# Mutating a nanobody against a Methanocella glutaredoxin-like protein

The starting design was a 119-residue nanobody (VHH), modelled against a helix and the neighbouring loops of a glutaredoxin-like protein from Methanocella.

Target sequence: MPDVKIYTQPSCGYCNQLKEYLQKHNISFEDKDITKDRTAMDELIHKYKVRATPLLVYGDKTIVGFNPDEINKVLGSEAGQQAEAGAK

Starting nanobody: QVQLQESGGGLVQAGGSLRLSCAASGSTSDIYFDGWYRQAPGKEREFVAAIYKDGYTYYRDSVKGRFTISRDNAKNTVYLQMNSLKPEDTAVYYCAAFFLEDGLILDYWGQGTQVTVSS

The two are predicted to dock like this:
């Protein structure tokens, strides 16, 4: 069960960049497509109060958009083996 | 761009019914889902019900079985049928329309209509 969740749309360019980045860096993730999963849409809008995709969630931390530097910060501080996991 | 106008609010006794309407104008064909929200004095606005473009509906648990959301595409109007009303349903009710656009979710809101349920 991956600890990283992402909220995405199929036509979202930054969503595709995020997936490619996580895959390249061997970071497992659950992809929640808000156009197919009504619970994912509800969580994005009402729980996280965000109006943009992608949204990356790791524990109580969130990143809106595609931001490799923030991804490295969030996942590196939690994994203890941060340097290779997503540094660009 | 859409404009939304709610109507149908009012004063009703507990156990009664009201039907709210939300008329939409402008670029309505691309609305991904419509929703009803409510806000009681001193509380945060809360989700009530949604209807998606494909007809799927979703409700807050406390209104399931009492409220029904529906849409008339010919009139560009969304309805909220509220039955078995309780004093705790008292709030200003807002309709909203949501659009998906290139990684964004855009939302447009009506002005609200007051619903008051007396005991």
């Amino acid at each position: 069960m991956p600890d990283v969740k992402i909220y995405t749309q199929p036509s979202c360019g930054y969503c595709n960049q995020l997936k490619e980045y996580l895959q390249k860096h061997n970071i497992s993730f659950e992809d929640k497509d808000i156009t197919k999963d009504r619970t994912a849409m509800d969580e994005l809008i009402h729980k996280y109060k965000v109006r943009a995709t992608p949204l990356l969630v790791y524990g109580d931390k969130t990143i809106v958009g595609f931001n490799p530097d923030e991804i490295n910060k969030v996942l590196g501080s939690e994994a203890g083996q941060q340097a290779e996991a997503g540094a660009k | 761009q859409v404009q939304l106008q709610e109507s149908g609010g009012g004063l009703v006794q507990a156990g009664g019914s009201l039907r709210l309407s939300c008329a939409a104008s402008g670029s309505t064909s691309d609305i991904y889902f419509d929703g009803w929200y409510r806000q009681a004095p001193g509380k945060e606005r809360e989700f009530v019900a949604a209807i998606y473009k494909d007809g799927y509906t979703y409700y807050r648990d406390s209104v399931k079985g009492r409220f029904t959301i529906s849409r008339d595409n010919a009139k560009n109007t969304v309805y909220l049928q509220m039955n078995s009303l309780k004093p705790e349903d008292t709030a200003v009710y807002y309709c909203a329309a949501f659009f998906l656009e290139d990684g964004l979710i855009l939302d447009y809101w009506g002005q609200g209509t007051q619903v008051t349920v007396s005991s």

Residues are numbered sequentially along each chain, not by an antibody scheme. On the target helix, M41 lay against the nanobody's Y32 and F33 from CDR1 and Y52 from CDR2. Target R38 met Y52 and Y56 and formed a salt bridge with D54, all in CDR2, while Y58 of the same loop rested on target D42. Framework residues Y37 and F47 lay against target H46, with Y37 also hydrogen bonding to it.

CDR3 paired its backbone with a target loop, G103 bonding to target T53 and I105 to target R51. Binder I105 also nestled among target I34, L44, I45 and R51, and binder D107 formed a salt bridge with R51.

All structures and outcomes here were computed, and none was measured in an experiment. Each step mutated the parent, meaning the best design up to that point, and was judged against it.

## Step 1: Y32H/Y58L/D102G

The combination Y32H/Y58L/D102G was predicted to be damaging, and the starting design remained the parent. Binder Y32 had hydrogen bonded to the backbone of target T35 and leaned on M41, Y58 had covered target D42, and D102 in CDR3 had only grazed target S11. The variant could not be placed reliably, so its contacts were unknown and the loss could not be assigned to any one mutation.

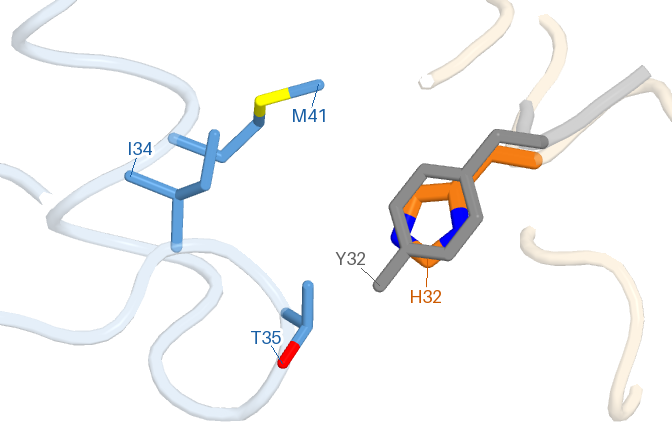
Y32H beside target I34, T35 and M41, with the old side chain in gray, the new one in orange and target residues in blue. In every panel, a dashed line is a polar contact in that particular model; the text goes by what most predictions agree on, which may be fewer bonds.

## Step 2: Y52S/Y58H/D107T

Predicted binding was reduced by Y52S/Y58H/D107T, which was dropped. The mutations replaced the CDR2 tyrosines that lay on target R38, M41 and D42, and removed the CDR3 charge that paired with target R51. With no dependable model of the complex, lost packing and the lost salt bridge were both plausible causes.

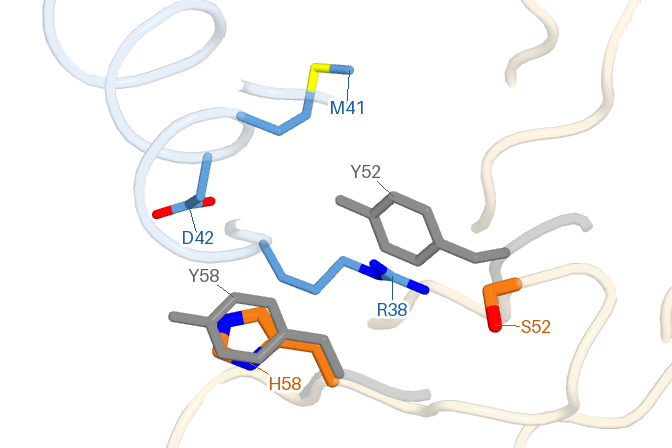
Y52S and Y58H near target R38, M41 and D42, with the variant laid onto the parent's pose.

## Step 3: Y52V

On its own, Y52V was predicted to impair binding and was not kept. The tyrosine had spanned target R38 and M41, and the valine variant had no well-defined position on the target. An aromatic ring offers a broad face to both arginine and methionine, which a short, branched side chain probably could not match.

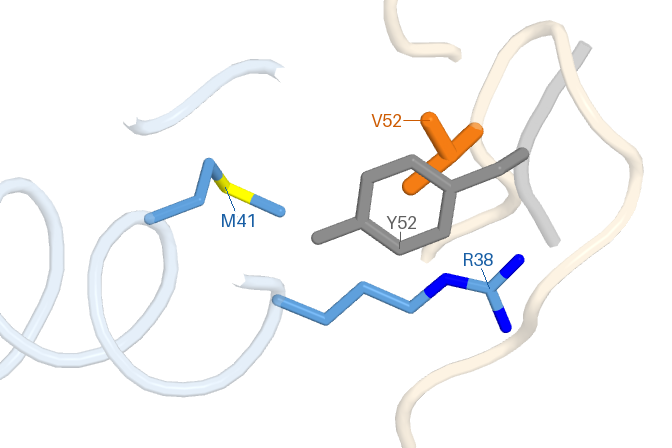
Y52V with target R38 and M41.

## Step 4: F98I/L100S/D107Q

F98I/L100S/D107Q, all in CDR3, reduced predicted binding and was set aside. In the parent, F98 had brushed target I45 and R51, L100 had lightly touched target Q9, I34, T35 and M41, and D107 had paired with target R51. How the variant sat was uncertain. It gave up hydrophobic bulk and a negative charge together, and either may have mattered.

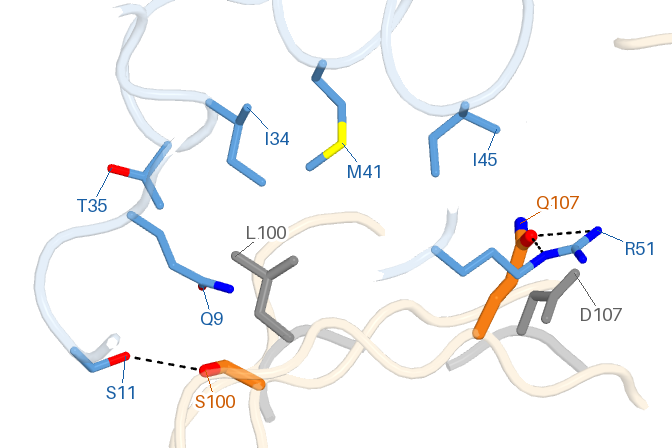
L100S and D107Q among target Q9, S11, I34, T35, M41, I45 and R51.

## Step 5: Y58M

Y58M was predicted to be advantageous, and this variant became the parent. The CDR2 methionine lay against target D42 just as the tyrosine had, so the contacts did not explain the gain. A slimmer, more flexible side chain may simply have fitted this part of the helix more easily.

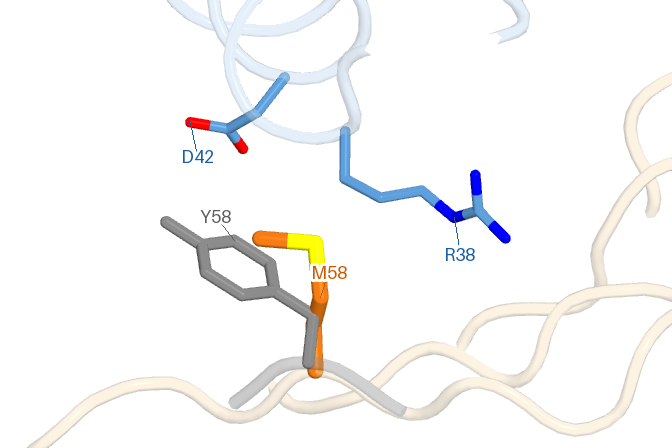
Y58M next to target R38 and D42.

## Step 6: F33L/F98S/G103E

Predicted binding was greatly reduced with F33L/F98S/G103E, and the parent was retained. Binder F33 had pressed on target M41, F98 had skimmed target I45 and R51, and the backbone of G103 had hydrogen bonded to target T53. No trustworthy arrangement emerged for the variant. Glutamate might crowd a place where glycine let the backbones approach closely, but the loss of either aromatic ring could also have been responsible.

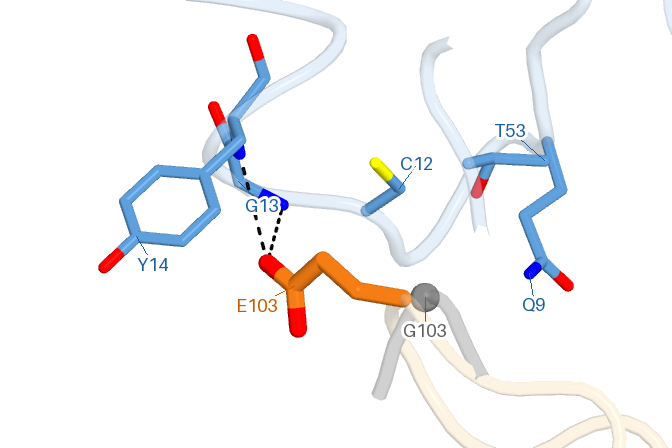
G103E with target Q9, C12, G13, Y14 and T53.

## Step 7: F98Q

The single mutation F98Q was predicted to be highly damaging and was rejected. The phenylalanine had made only glancing contact with target I45 and R51, yet with glutamine there the nanobody could no longer be placed with confidence. Such light contacts did not account for so large an effect. One possibility is that the ring supported the shape of CDR3.

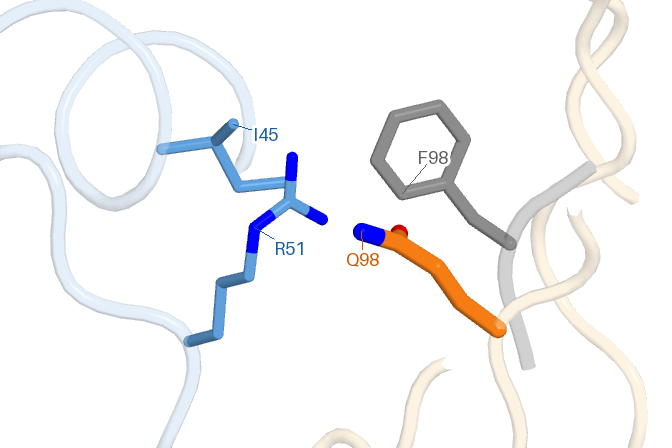
F98Q beside target I45 and R51.

## Step 8: Y56I

Y56I in CDR2 was predicted to impair binding, so the tyrosine stayed. Its ring had lain against target R38, which the isoleucine hardly reached. Binder M58 picked up contact with R38, but this did not make up the difference. As at position 52, the arginine appeared to favor a flat ring over a branched aliphatic side chain.

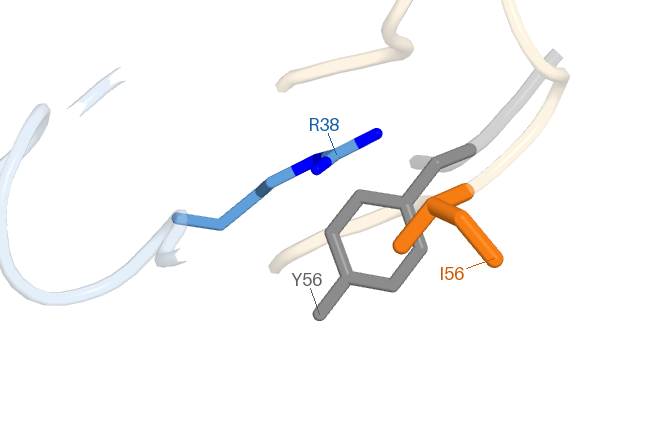
Y56I and target R38.

## Step 9: F33Q/L100R/D107E

F33Q/L100R/D107E sharply reduced predicted binding and was discarded. Binder F33 had rested on target M41, L100 had grazed target Q9, T35 and M41, and D107 had held the salt bridge to target R51. The new contacts could not be established. Polar and charged groups would be expected to suit the surroundings of M41 poorly, and the longer glutamate may have misaligned the salt bridge, but the step did not separate these effects.

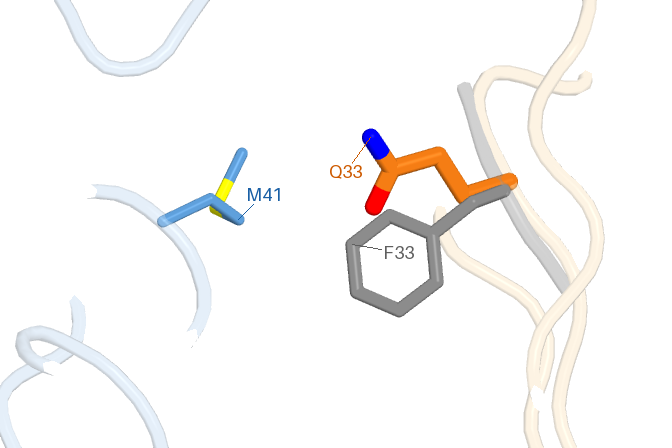
F33Q near target M41, with the variant laid onto the parent's pose.

## Step 10: E101R

E101R was predicted to be tolerated, and with no gain it was not carried forward. Neither glutamate nor arginine at this CDR3 position kept up any contact with the target. Indifference to a full charge reversal suggested that the side chain lay outside the interface.

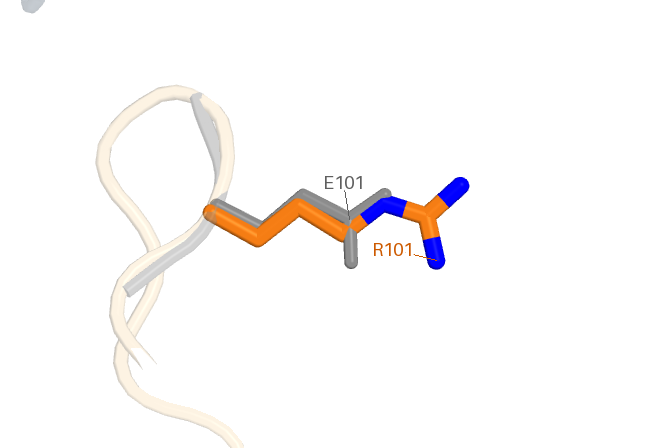
E101R, with no target residue close enough to be drawn.

## Step 11: F98I

Made alone, F98I was predicted to impair binding severely, and the parent stood. The isoleucine still brushed target I45 but no longer reached R51. Other parts of CDR3 loosened too: G103 lost a backbone hydrogen bond to target T53, L104 lost its packing against target A52, and I105 lost its packing against target I34. This spread supported the idea that residue 98 helped position the loop, and that hydrophobicity alone was not enough.

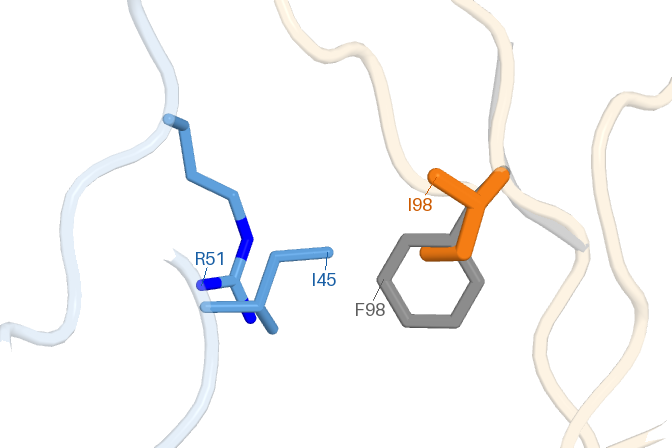
F98I with target I45 and R51.

## Step 12: F98Y

Predicted binding was reduced by F98Y, which was not adopted at this step. The tyrosine sat more firmly on target I45 than phenylalanine had, but the light touch on target R51 disappeared, as did the packing of binder L104 against target A52. The penalty was smaller than for glutamine or isoleucine, perhaps because the ring was preserved while the added hydroxyl required some adjustment of the loop.

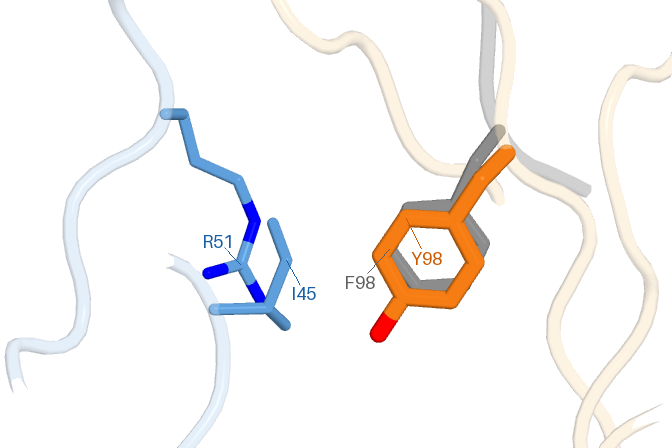
F98Y next to target I45 and R51.

## Step 13: D102Y

With D102Y, predicted binding was essentially unchanged, and the parent was kept. Tyrosine, like aspartate, only skimmed target S11, although the neighbouring binder G103 lost a backbone hydrogen bond to target T53. This CDR3 position seemed to have room for a large side chain and little need for a negative charge.

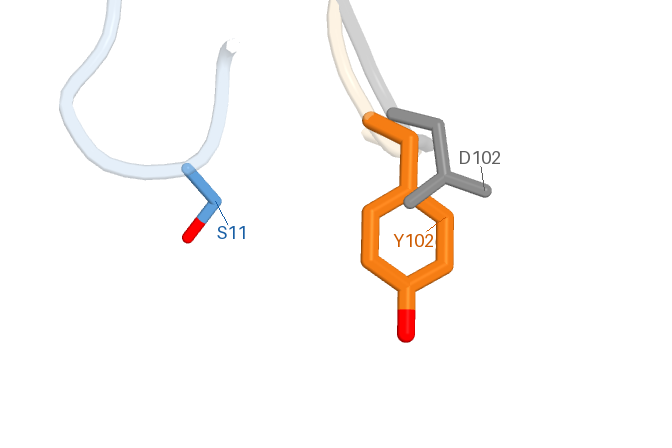
D102Y beside target S11.

## Step 14: Y32G

Y32G in CDR1 was predicted to be very damaging and went no further. Glycine removed the whole side chain that had bonded to the backbone of target T35 and leaned on M41, and the model found no convincing placement for the variant. The cause could have been the missing ring, the missing hydroxyl or a more flexible loop.

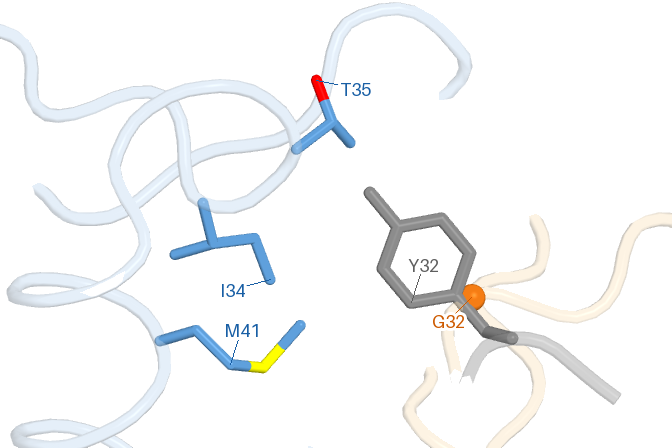
Y32G near target I34, T35 and M41.

## Step 15: Y32F

Y32F was predicted to improve binding and joined Y58M in the parent. The phenylalanine gave up the hydrogen bond to target T35 and instead lay against both T35 and M41. In CDR3, I105 gained contact with target A52 and lost it with L44. Taken with Y32G, this suggested that the ring was the useful part of the tyrosine. A partly buried hydroxyl can cost more in lost hydration than its hydrogen bond returns.

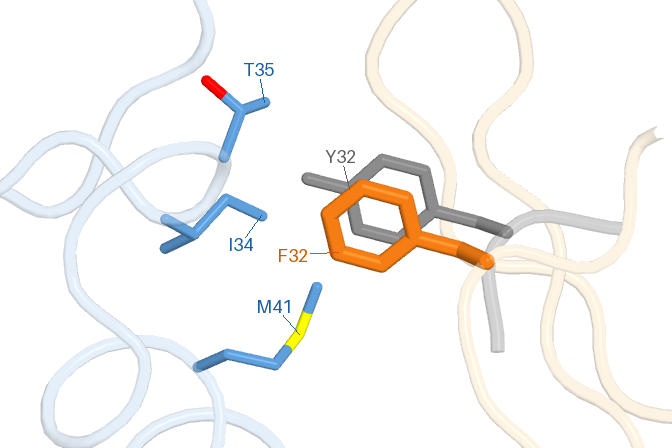
Y32F with target I34, T35 and M41.

## Step 16: F98Y/F99I/D102G

Predicted binding was improved by F98Y/F99I/D102G, and all three CDR3 mutations passed into the parent. Y98 settled against target I45, while residue 99 had no lasting target contact before or after. D102 had made no steady contact in this parent, whereas the backbone of G102 hydrogen bonded to target Q9. Binder I105 returned to target L44 and left A52, and a salt bridge between binder E44 and target K49 was lost.

Glycine may have freed the loop to reach Q9 and accommodate the tyrosine. However, F98Y alone had been unfavorable, neither of its partners was tested singly, and the parent now carried F32, so the gain could be credited only to the set.

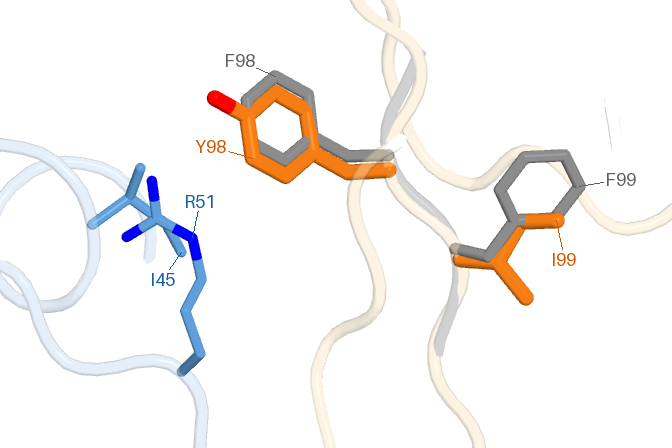
F98Y and F99I with target I45 and R51.

## Step 17: L104V

L104V was predicted to be strongly damaging, and leucine was retained. At this CDR3 position both side chains made only slight contact with target Q9, R51 and A52, so the contacts offered no explanation. Valine branches close to the backbone and might have strained the stretch between binder G103 and I105, both of which bonded to the target's main chain.

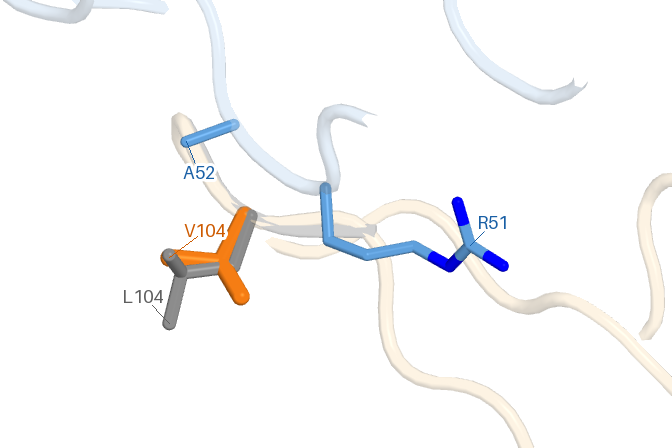
L104V beside target R51 and A52.

## Step 18: M58Q/Y98T/G102Q

M58Q/Y98T/G102Q greatly reduced predicted binding and was not kept. Q58 did not maintain the contact with target D42, nor T98 the contact with target I45. Q102 merely grazed target S11, where glycine had bonded to Q9. Framework Y37 and F47 also lost their hold on target H46, which suggested a wider shift of the nanobody that could not be traced to one mutation.

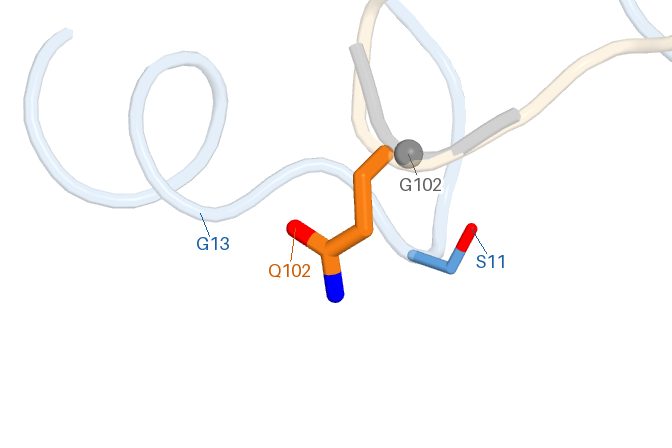
G102Q near target S11 and G13.

## The final design: Y32F/Y58M/F98Y/F99I/D102G

The best design overall came from step 16 and carried Y32F/Y58M/F98Y/F99I/D102G. Its predicted binding was greatly improved over the start, and its interface was modelled with confidence.

Final nanobody: QVQLQESGGGLVQAGGSLRLSCAASGSTSDIFFDGWYRQAPGKEREFVAAIYKDGYTMYRDSVKGRFTISRDNAKNTVYLQMNSLKPEDTAVYYCAAYILEGGLILDYWGQGTQVTVSS

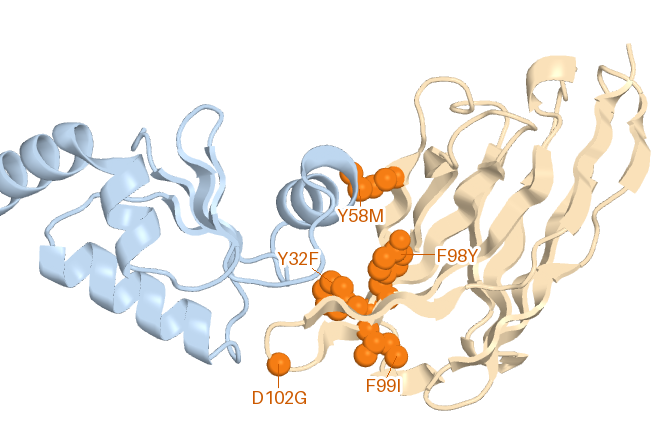
The whole final complex, with the target in pale blue, the nanobody in pale orange and the side chains that differ from the start as orange spheres.

## What this target wants from a binder

The predictions favored a largely aromatic, hydrophobic cover for the target helix. In the final design, binder F32, F33, Y52 and L100 surrounded target M41, while binder F33, Y98 and I105 met target I45. Phenylalanine was preferred to tyrosine at position 32, and methionine to tyrosine at 58. Target R38 was best served by tyrosines at 52 and 56, alongside the salt bridge from D54. That aspartate, like I105 and the framework residues Y37 and F47 on target H46, was never mutated, so its role was inferred from contacts alone.

Along the target loops, the favored design relied on backbone hydrogen bonds from binder G102, G103 and I105 to target Q9, T53 and R51 respectively. It also kept D107 opposite target R51, although that residue was only ever changed in combination. The models favored leucine at 104 and an aromatic ring at 98, with tyrosine succeeding only alongside F99I/D102G in the F32 background. Position 101 accepted a charge reversal, and 102 accepted tyrosine in place of aspartate.

The predictions argued against removing the rings at 32, 52, 56 and 98, and against valine at 104. Less directly, they discouraged polar replacements around target M41. Light contact was a poor sign that a residue could be changed freely, since some of the largest predicted losses came at 98 and 104, from replacing side chains that scarcely met the target.